# Designing a minibinder against a bacterial DUF4411 family protein

The target, a bacterial DUF4411 family protein: MYCIDTSSLIHCWRRDYPPDVFASLWENIDILIDNNTLFAPEEVLHELDRGGDDLYEWAKNRKSMFISSDYDIQIIVSDIVNRHPKFLPETSYTGVWADPYVVALAYNCEAYVITGEKRVGPNAKQLKIPNICDFYNIECVNVLEMIRHQRWSF

The starting minibinder: GEEERAEYLRDRAFRLRHTIVVFYLPRLTDEEKETSQYIMERIRQGKIITDEQIEQLEAIIERAKQ

Predicted complex (target, then binder):
């Protein structure tokens, strides 16, 4: 099972594997969604709304992919941000922030996290998703690594 | 229209829930946790969110900021 972060979905759609070139990849993605193998917290859907584009329209047609947080997930989110204050974004936060929900949902479901973020070192001022995943024994993969796990060829 | 207002209230409640969960959950009283959990479950189920429920979430946040 895979829980995908917002930037991975955006980069996959717009930059790395655009569906007009990689239609079969997106057909395989739809199979994973339909089998409940690939998902995201609904906060990812809310972050995609900021773009208001064809990716957001694609995502709205796949609401089953986007998981509403129950109380158990909310508690894990709270624990993540309170135990790891360096994970919080800079000041002036005014919107939905999906990253702790991505990690919390993956932890609860024993899923991989799909992210393109890279671990930062011990002197960094802000932690990234892979750093948080390490604290919770969650394995991170990028989209290409997921493709290789699934043994897809295009 | 009525559907547009219902969607507005649901979106506002979702954002208030996010603020409570990320920033304030450890500061809530047991009563505030019960109230917020009830409203959050209504949001999750896609149920109608009332103006009173929005005011309750706003009041919880304002108290927790103190």
């Amino acid at each position: 099972m895979y829980c995908i972060d917002t930037s991975s979905l955006i980069h996959c759609w717009r930059r790395d594997y655009p569906p007009d070139v990689f239609a079969s990849l997106w057909e395989n993605i739809d199979i994973l969604i339909d089998n409940n193998t690939l998902f995201a917290p609904e906060e990812v859907l809310h972050e995609l709304d900021r773009g208001g584009d064809d990716l957001y329209e694609w995502a709205k047609n796949r609401k089953s992919m986007f998981i509403s947080s129950d109380y158990d997930i909310q508690i894990i989110v709270s624990d993540i941000v309170n135990r790891h204050p360096k994970f919080l974004p800079e000041t002036s936060y005014t919107g939905v922030w999906a990253d702790p929900y991505v990690v919390a949902l993956a932890y609860n479901c024993e899923a991989y996290v799909i992210t393109g973020e890279k671990r930062v070192g011990p002197n960094a001022k802000q932690l990234k998703i892979p750093n948080i995943c390490d604290f919770y024994n969650i394995e991170c993969v990028n989209v290409l690594e997921m493709i290789r796990h699934q043994r897809w060829s295009f | 229209g009525e559907e547009e207002r219902a969607e507005y209230l649901r979106d506002r409640a979702f954002r208030l829930r996010h603020t409570i969960v990320v920033f304030y959950l450890p500061r809530l009283t047991d009563e505030e946790k019960e109230t917020s959990q009830y409203i959050m479950e209504r949001i999750r189920q896609g149920k109608i969110i009332t103006d009173e429920q929005i005011e309750q979430l706003e009041a919880i946040i304002e108290r927790a900021k103190q």

All structures and binding changes here are a model's predictions, not measurements.

## Step 1: F14L, F23L

Swaps are made on the template, the best binder so far. Its Phe14, on helix 1, packs against target Glu42, Glu43, His46 and Val96, and its Phe23 against target Tyr93. Predicted effect on affinity: strongly detrimental, so the template stays. The binder shifts, Leu14 keeps only His46 and Val96, and Leu23 has no lasting contact. Leucine may be too small to replace these rings.

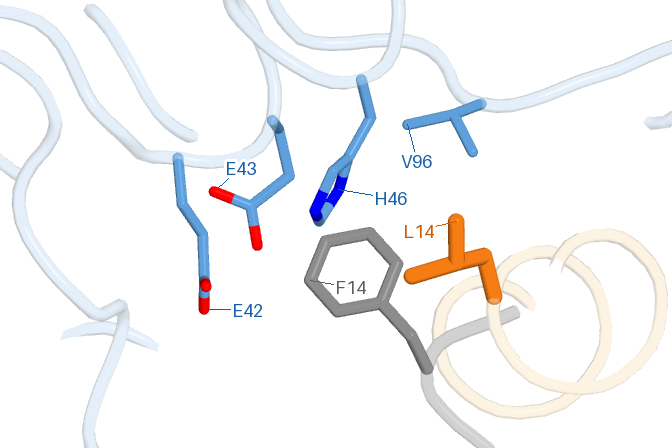
F14L near target Glu42, Glu43, His46 and Val96, with the old side chain gray, the new one orange and target residues blue. Dashes in these pictures mark polar contacts in a single prediction; some don't hold up in repeat predictions, and the text doesn't count them.

## Step 2: D11N, V21N, F23Y, K33R

Binder Val21 rests on target Gln74 and Val77, and Phe23 on Tyr93, while Asp11 and Lys33 graze target His46 and Tyr71. Modelled against the target, this variant shows a large loss in affinity. The model cannot place it reliably. A polar asparagine beside target Val77 is one possible cause among four.

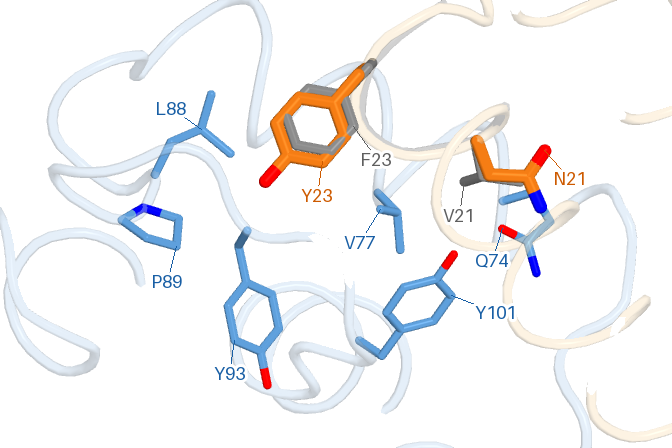
V21N and F23Y near target Gln74, Val77 and Tyr93.

## Step 3: F14G, H18L

Besides Phe14, this step changes binder His18, which lies against target Val96, Trp97 and Tyr101 and hydrogen-bonds to the Trp97 backbone. As a result of the pair, much of the predicted affinity is lost. No dependable binding mode emerges. Glycine has no side chain to pack and leucine's cannot hydrogen-bond, so either could contribute.

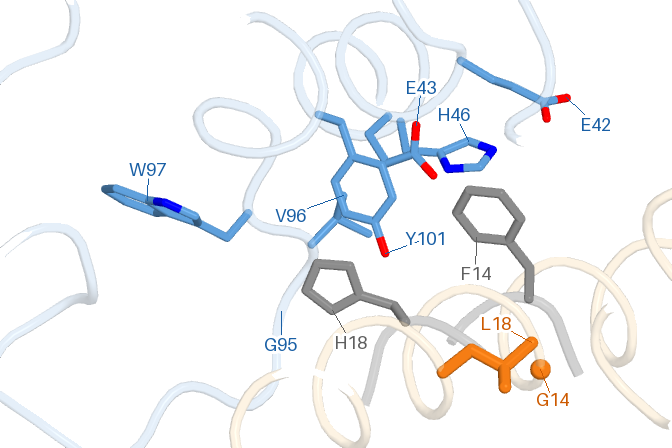
H18L and F14G near target His46, Val96, Trp97 and Tyr101.

## Step 4: F23V, L25R

Binder Phe23 meets target Tyr93, and Leu25 sits on target Ser78. The prediction flags this pair as probably far looser than the template. Its placement is uncertain, so we can only suspect the lost ring or the new charge at a packing position.

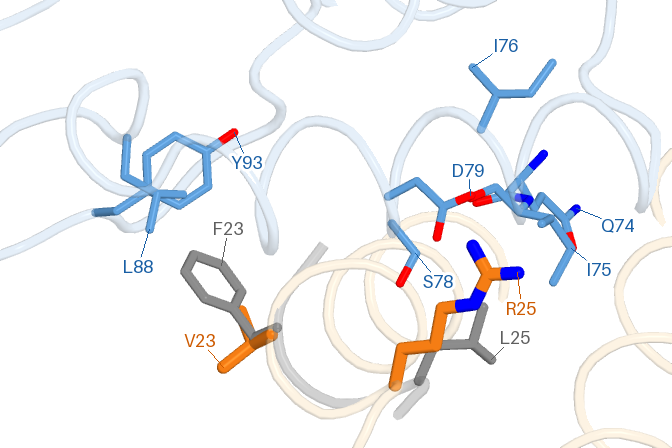
L25R and F23V, laid onto the earlier pose, near target Ser78 and Tyr93.

## Step 5: F14L

Now binder Phe14, which spans target Glu42, Glu43, His46 and Val96, changes alone. If we introduce F14L, we expect much looser binding. No trustworthy pose is found. Since leucine is also hydrophobic, the site probably needs the breadth of phenylalanine's flat ring. This swap could by itself account for step 1.

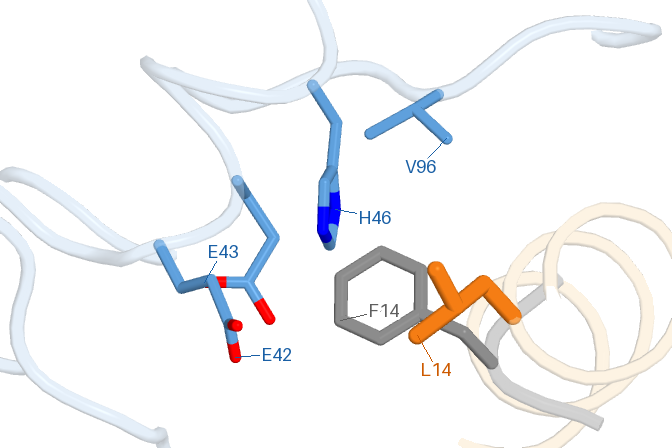
F14L near target Glu42, Glu43, His46 and Val96.

## Step 6: V21E, V22L, F23A, P26I

Binder Val21 contacts target Gln74 and Val77, Val22 contacts Trp97, and Phe23 contacts Tyr93; Pro26 skims target Ser78 and Asn82. Predicted effect on affinity: severely detrimental. The model settles on no clear arrangement. A charge beside target Val77 could be costly, but the swaps cannot be separated.

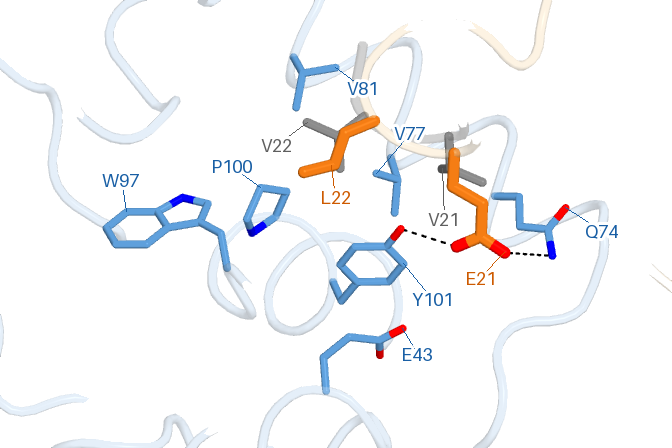
V21E and V22L near target Gln74, Val77 and Trp97.

## Step 7: H18M

Binder His18 both packs among target Val96, Trp97 and Tyr101 and bonds to the Trp97 backbone. Variant H18M shows a loss in computed affinity. Met18 still packs, against target Glu43, Trp97 and Tyr101, but the hydrogen bond is gone, and binder Val22 leaves Trp97. Histidine's combination of a ring and a polar group probably helps fix the helix against this target loop.

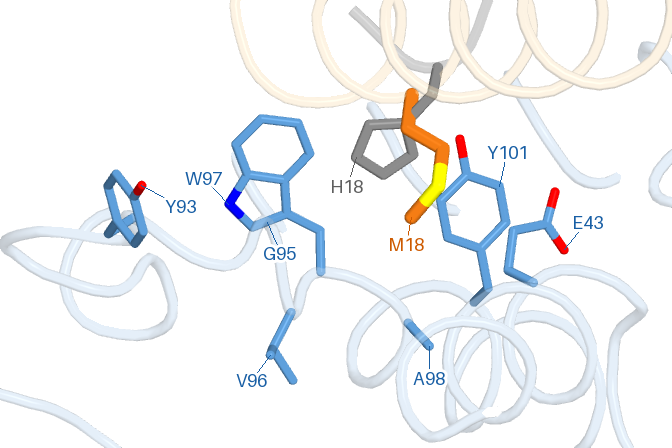
H18M near target Glu43, Val96, Trp97 and Tyr101.

## Step 8: V22I, Q37N

Binder Val22 leans on target Trp97, and Gln37, on helix 2, on target Tyr71. With these swaps, predicted affinity is gained, and the variant becomes the template. Both residues keep their partners, so the contacts do not explain the gain. Isoleucine's extra carbon may fill the space beside Trp97 better, though Asn37 could equally be responsible.

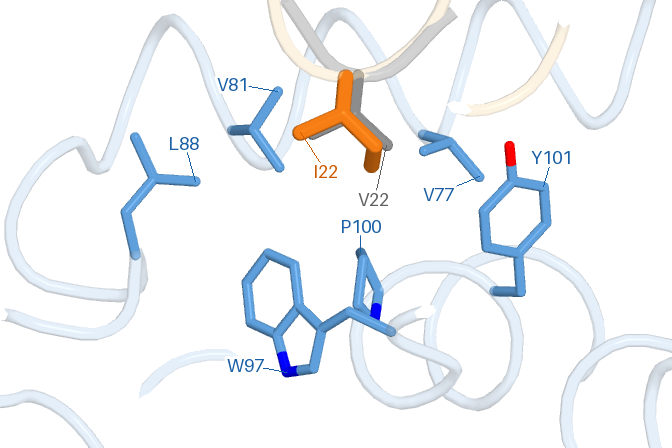
V22I near target Val81, Trp97 and Tyr101.

## Step 9: D11L, V21A, L25M, R44K

Binder Asp11 is at the edge of target His46. Val21 packs on target Gln74 and Val77, Leu25 on Ser78, and Arg44 on Ser68 and Asp70. We flag this variant as likely, by prediction, to be looser than the template. Ala21 only brushes the target, Met25 has no stable contact, and Lys44 keeps just Ser68. Thinner packing at several places is a plausible cause.

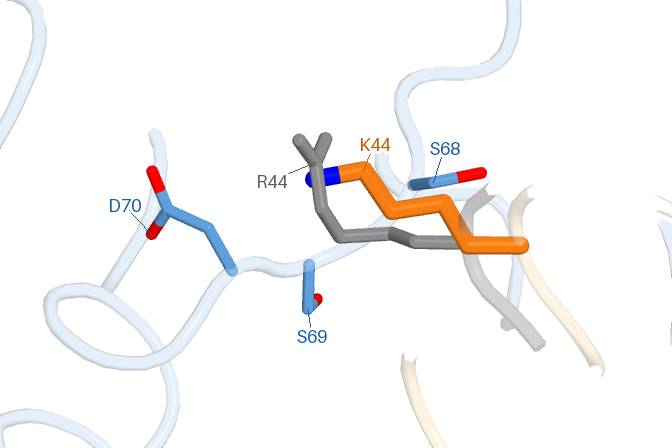
R44K near target Ser68, Ser69 and Asp70.

## Step 10: F14N, R15W, P26L, M40Y

Alongside Phe14, three lightly engaged binder residues change: Arg15 near target His46 and Val96, Pro26 near Ser78 and Asn82, and Met40 near Gln74. If we introduce all four, the model shows far looser binding. Trp15 and Leu26 reach target Gly95 and Ser78, but Asn14 hardly engages, and binder His18 lets go of Trp97. New peripheral contacts apparently cannot replace these central ones.

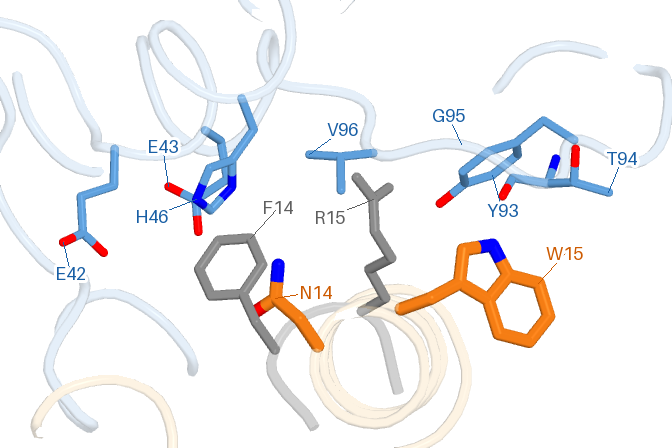
F14N and R15W near target His46, Gly95 and Val96.

## Step 11: F14T, I22D

Binder Phe14 covers the target patch around His46, and Ile22 lies on target Trp97. Expected effect on affinity: heavily detrimental. No convincing complex forms in the model. Threonine lacks the ring, and aspartate would bring a charge into hydrophobic surroundings; either might suffice.

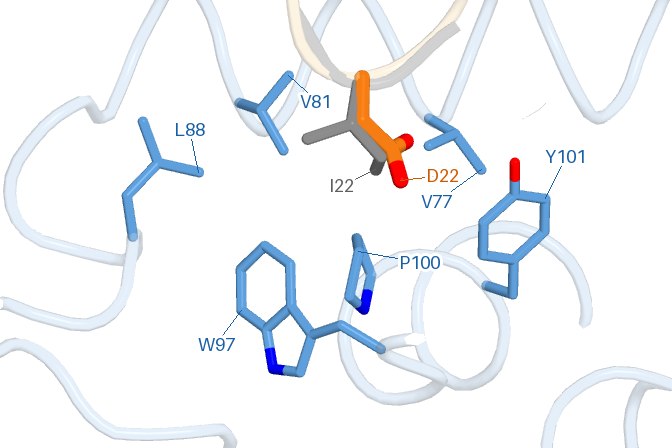
I22D, laid onto the earlier pose, near target Val81, Trp97 and Tyr101.

## Step 12: I22W, P26T, M40W, R44S

Binder Ile22 contacts target Trp97, and Arg44 contacts Ser68 and Asp70; Pro26 and Met40 touch the target only lightly. This variant shows a loss in modelled affinity. Trp22 packs against target Val81, Leu88 and Trp97, and Trp40 and Ser44 hydrogen-bond to target Glu42. However, the binder moves, and its Phe14 leaves target Glu42, Glu43 and Val96. The added bulk may push it out of place.

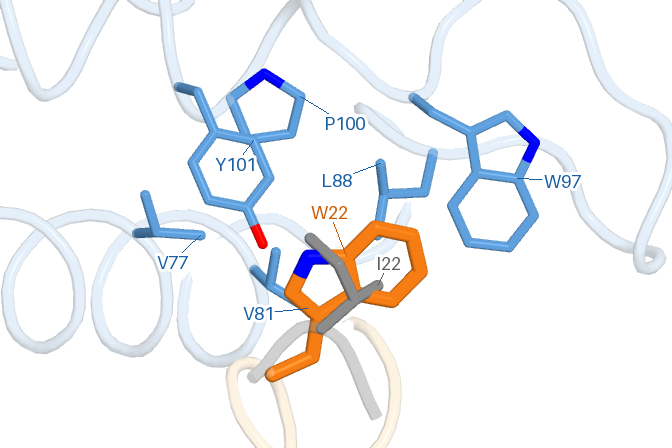
I22W near target Val81, Leu88 and Trp97.

## Step 13: F14Y, I22S, F23L, P26L

Binder Phe14 and Ile22 hold their usual target patches, around His46 and Trp97, while Phe23 now only grazes target Leu88 and Tyr93, and Pro26 grazes Ser78 and Asn82. After these swaps, predicted affinity is sharply reduced. Ser22 hydrogen-bonds to target Tyr101 and Leu23 reaches Trp97, but Tyr14 misses both target glutamates. Even a similar ring may fit poorly here, although tyrosine is not tested alone.

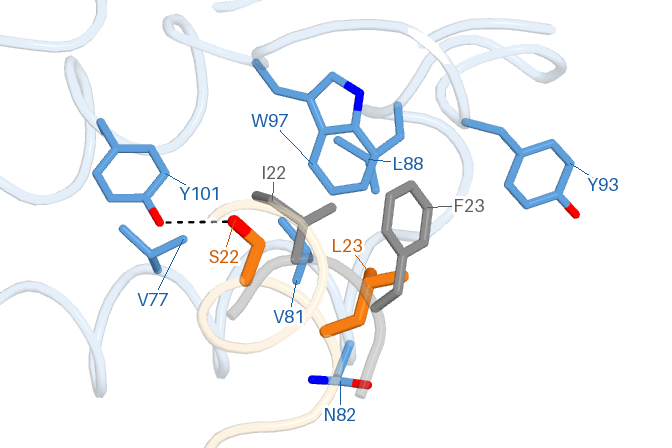
I22S and F23L near target Tyr93, Trp97 and Tyr101.

## Step 14: R17M, I22V, N37Q, Y38F

Binder Arg17 forms a salt bridge with target Glu43, Ile22 and Asn37 rest on target Trp97 and Tyr71, and Tyr38 has no regular partner. The model flags this set as probably much looser than the template. Met17 makes no lasting contact, Val22 packs on target Tyr101, and Gln37 moves to target Asn82. Undoing step 8 and altering the fit may both contribute.

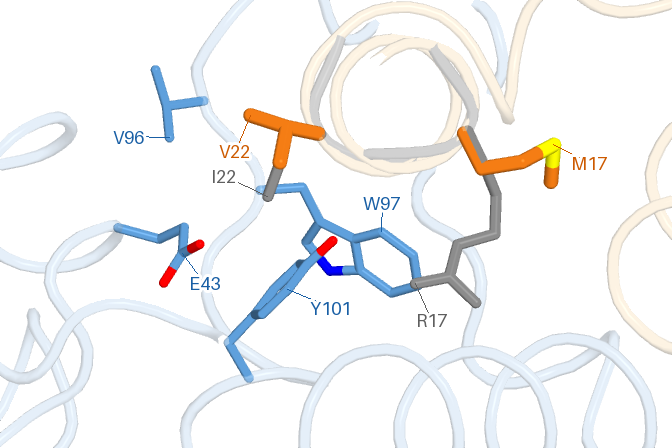
I22V and R17M near target Glu43, Trp97 and Tyr101, with the old binder laid onto the new pose.

## Step 15: R17Q

Binder Arg17, paired with target Glu43, now changes alone. If we introduce R17Q, we expect tighter binding, and this becomes the template. Gln17 hydrogen-bonds to target Gln74, and binder His18 gains a bond to target Tyr101. The salt bridge is evidently dispensable. A shorter, neutral side chain that stays polar, unlike methionine, may let the helix seat better.

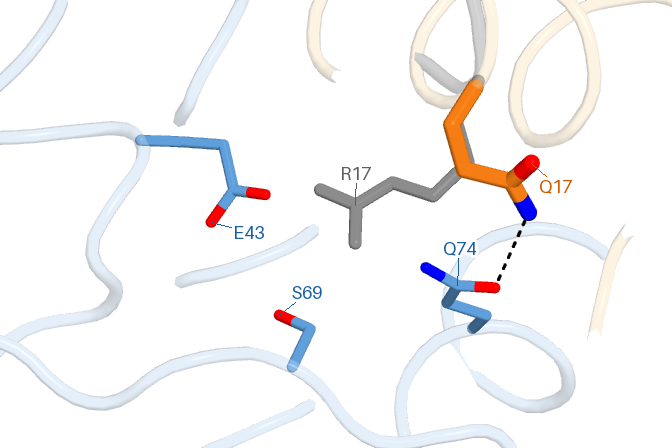
R17Q near target Glu43, Ser69 and Gln74.

## Step 16: R5E, Y38F, M40F, I43R

Binder Met40 now packs on target Asp70, Tyr71 and Gln74, while Arg5, Tyr38 and Ile43 make no steady contact. Predicted effect on affinity: beneficial, so all four swaps enter the template. Arg43 forms a salt bridge with target Glu42, and binder Ile22 packs on Tyr101. Phe40 only skims Gln74, Glu5 and Phe38 stay clear, and both hydrogen bonds from step 15 disappear. The new charge pair is a plausible contributor, but is not isolated.

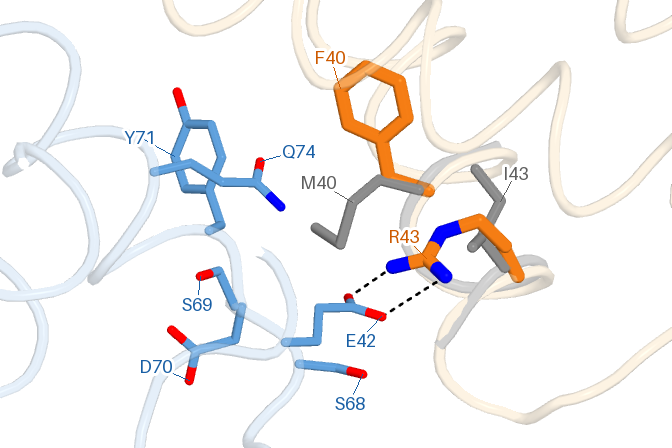
M40F and I43R near target Glu42, Asp70, Tyr71 and Gln74.

## Step 17: V21L, L25G, P26V, R44Y

Binder Val21 sits on target Gln74 and Val77, Leu25 on Ile75 and Ser78, and Arg44 on Ser68 and Asp70; Pro26 is near target Ser78 and Asn82. This variant shows a large loss in computed affinity. Leu21 and Val26 add contacts and Tyr44 keeps its partners, but Gly25 touches nothing steadily and binder Arg43 loses its salt bridge. Glycine may cost both packing and helix stability.

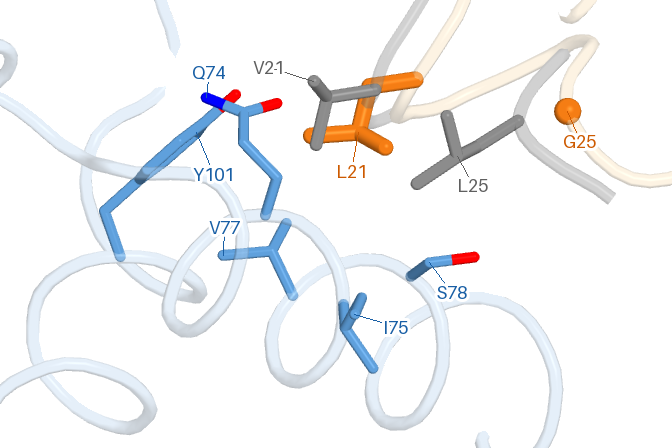
V21L and L25G near target Gln74, Ile75, Val77 and Ser78.

## Step 18: R15H

Binder Arg15 now hydrogen-bonds to the backbone of target Thr94. With R15H, predicted affinity is neither appreciably gained nor lost, and the template stays. His15 merely brushes target Val96. The lost bond seems worth little, perhaps because water can replace it at the interface's edge.

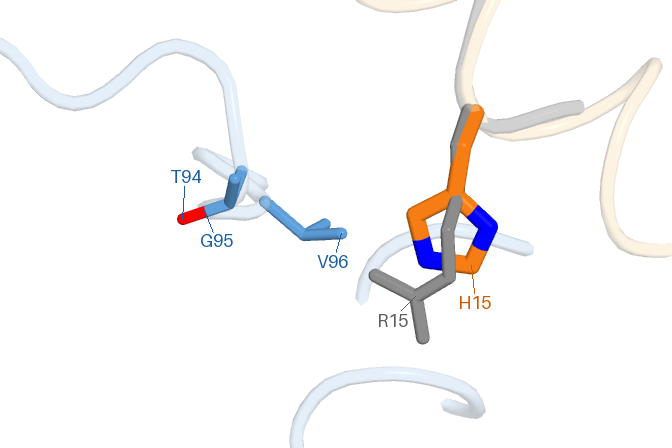
R15H near target Thr94, Gly95 and Val96.

## Step 19: I22N

Binder Ile22 packs against target Tyr101. The prediction flags I22N as probably looser than the template. Asn22 hydrogen-bonds to Tyr101, but binder His18 turns toward target Glu43 and loses both its packing and its bond with Trp97. A polar contact appears to be a poor trade for hydrophobic packing here.

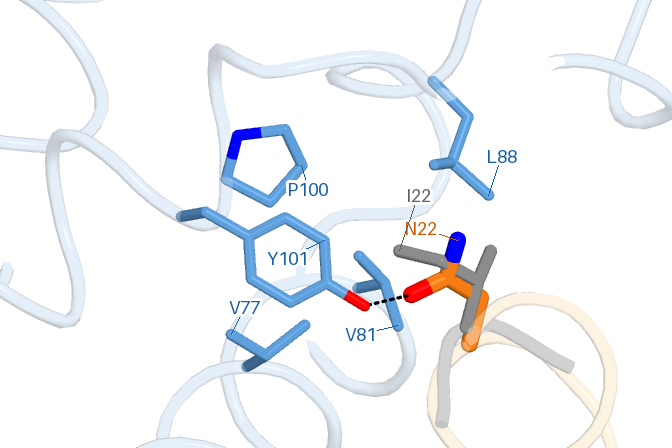
I22N near target Val81, Pro100 and Tyr101.

## What this target wants

The best design comes from step 16 and carries R5E, R17Q, V22I, Q37N, Y38F, M40F and I43R. It is predicted to bind far better than the start, with a confidently modelled interface.

Its sequence: GEEEEAEYLRDRAFRLQHTIVIFYLPRLTDEEKETSNFIFERRRQGKIITDEQIEQLEAIIERAKQ

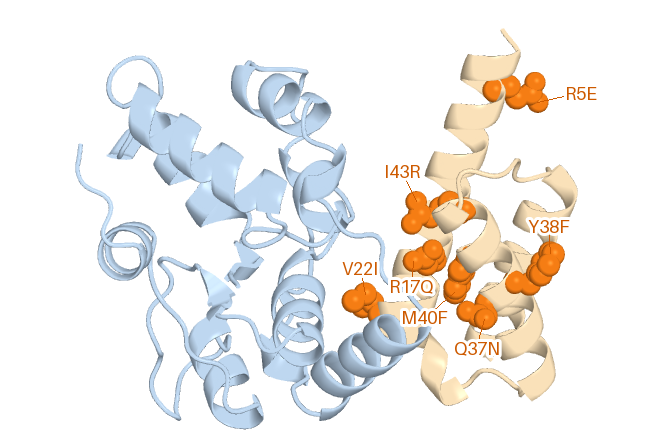
The final complex, with the target pale blue, the binder pale orange and side chains that differ from the start as orange spheres.

On binder helix 1, the predictions favor phenylalanine at 14, across target Glu42, Glu43 and His46; histidine at 18, bonded to the target Trp97 backbone; and a medium-sized hydrophobic residue such as isoleucine at 22, beside target Trp97 and Tyr101. They also favor glutamine over arginine at 17. Single swaps support each of these preferences, whereas position 15 accepts arginine or histidine.

Evidence from grouped swaps is weaker. It favors keeping binder Val21 and Leu25 against the target helix running through Gln74 to Ser78, and Phe23 near target Trp97. On helix 2, the favored design places Asn37 on target Tyr71, Arg43 opposite Glu42, and Arg44 along Ser68 and Asp70.

The predictions argue against replacing the ring at binder position 14, putting polar or very bulky residues at 22, or shrinking 21 and 25. They give little reward for new contacts that come with displacing binder Phe14 or pulling His18 off target Trp97.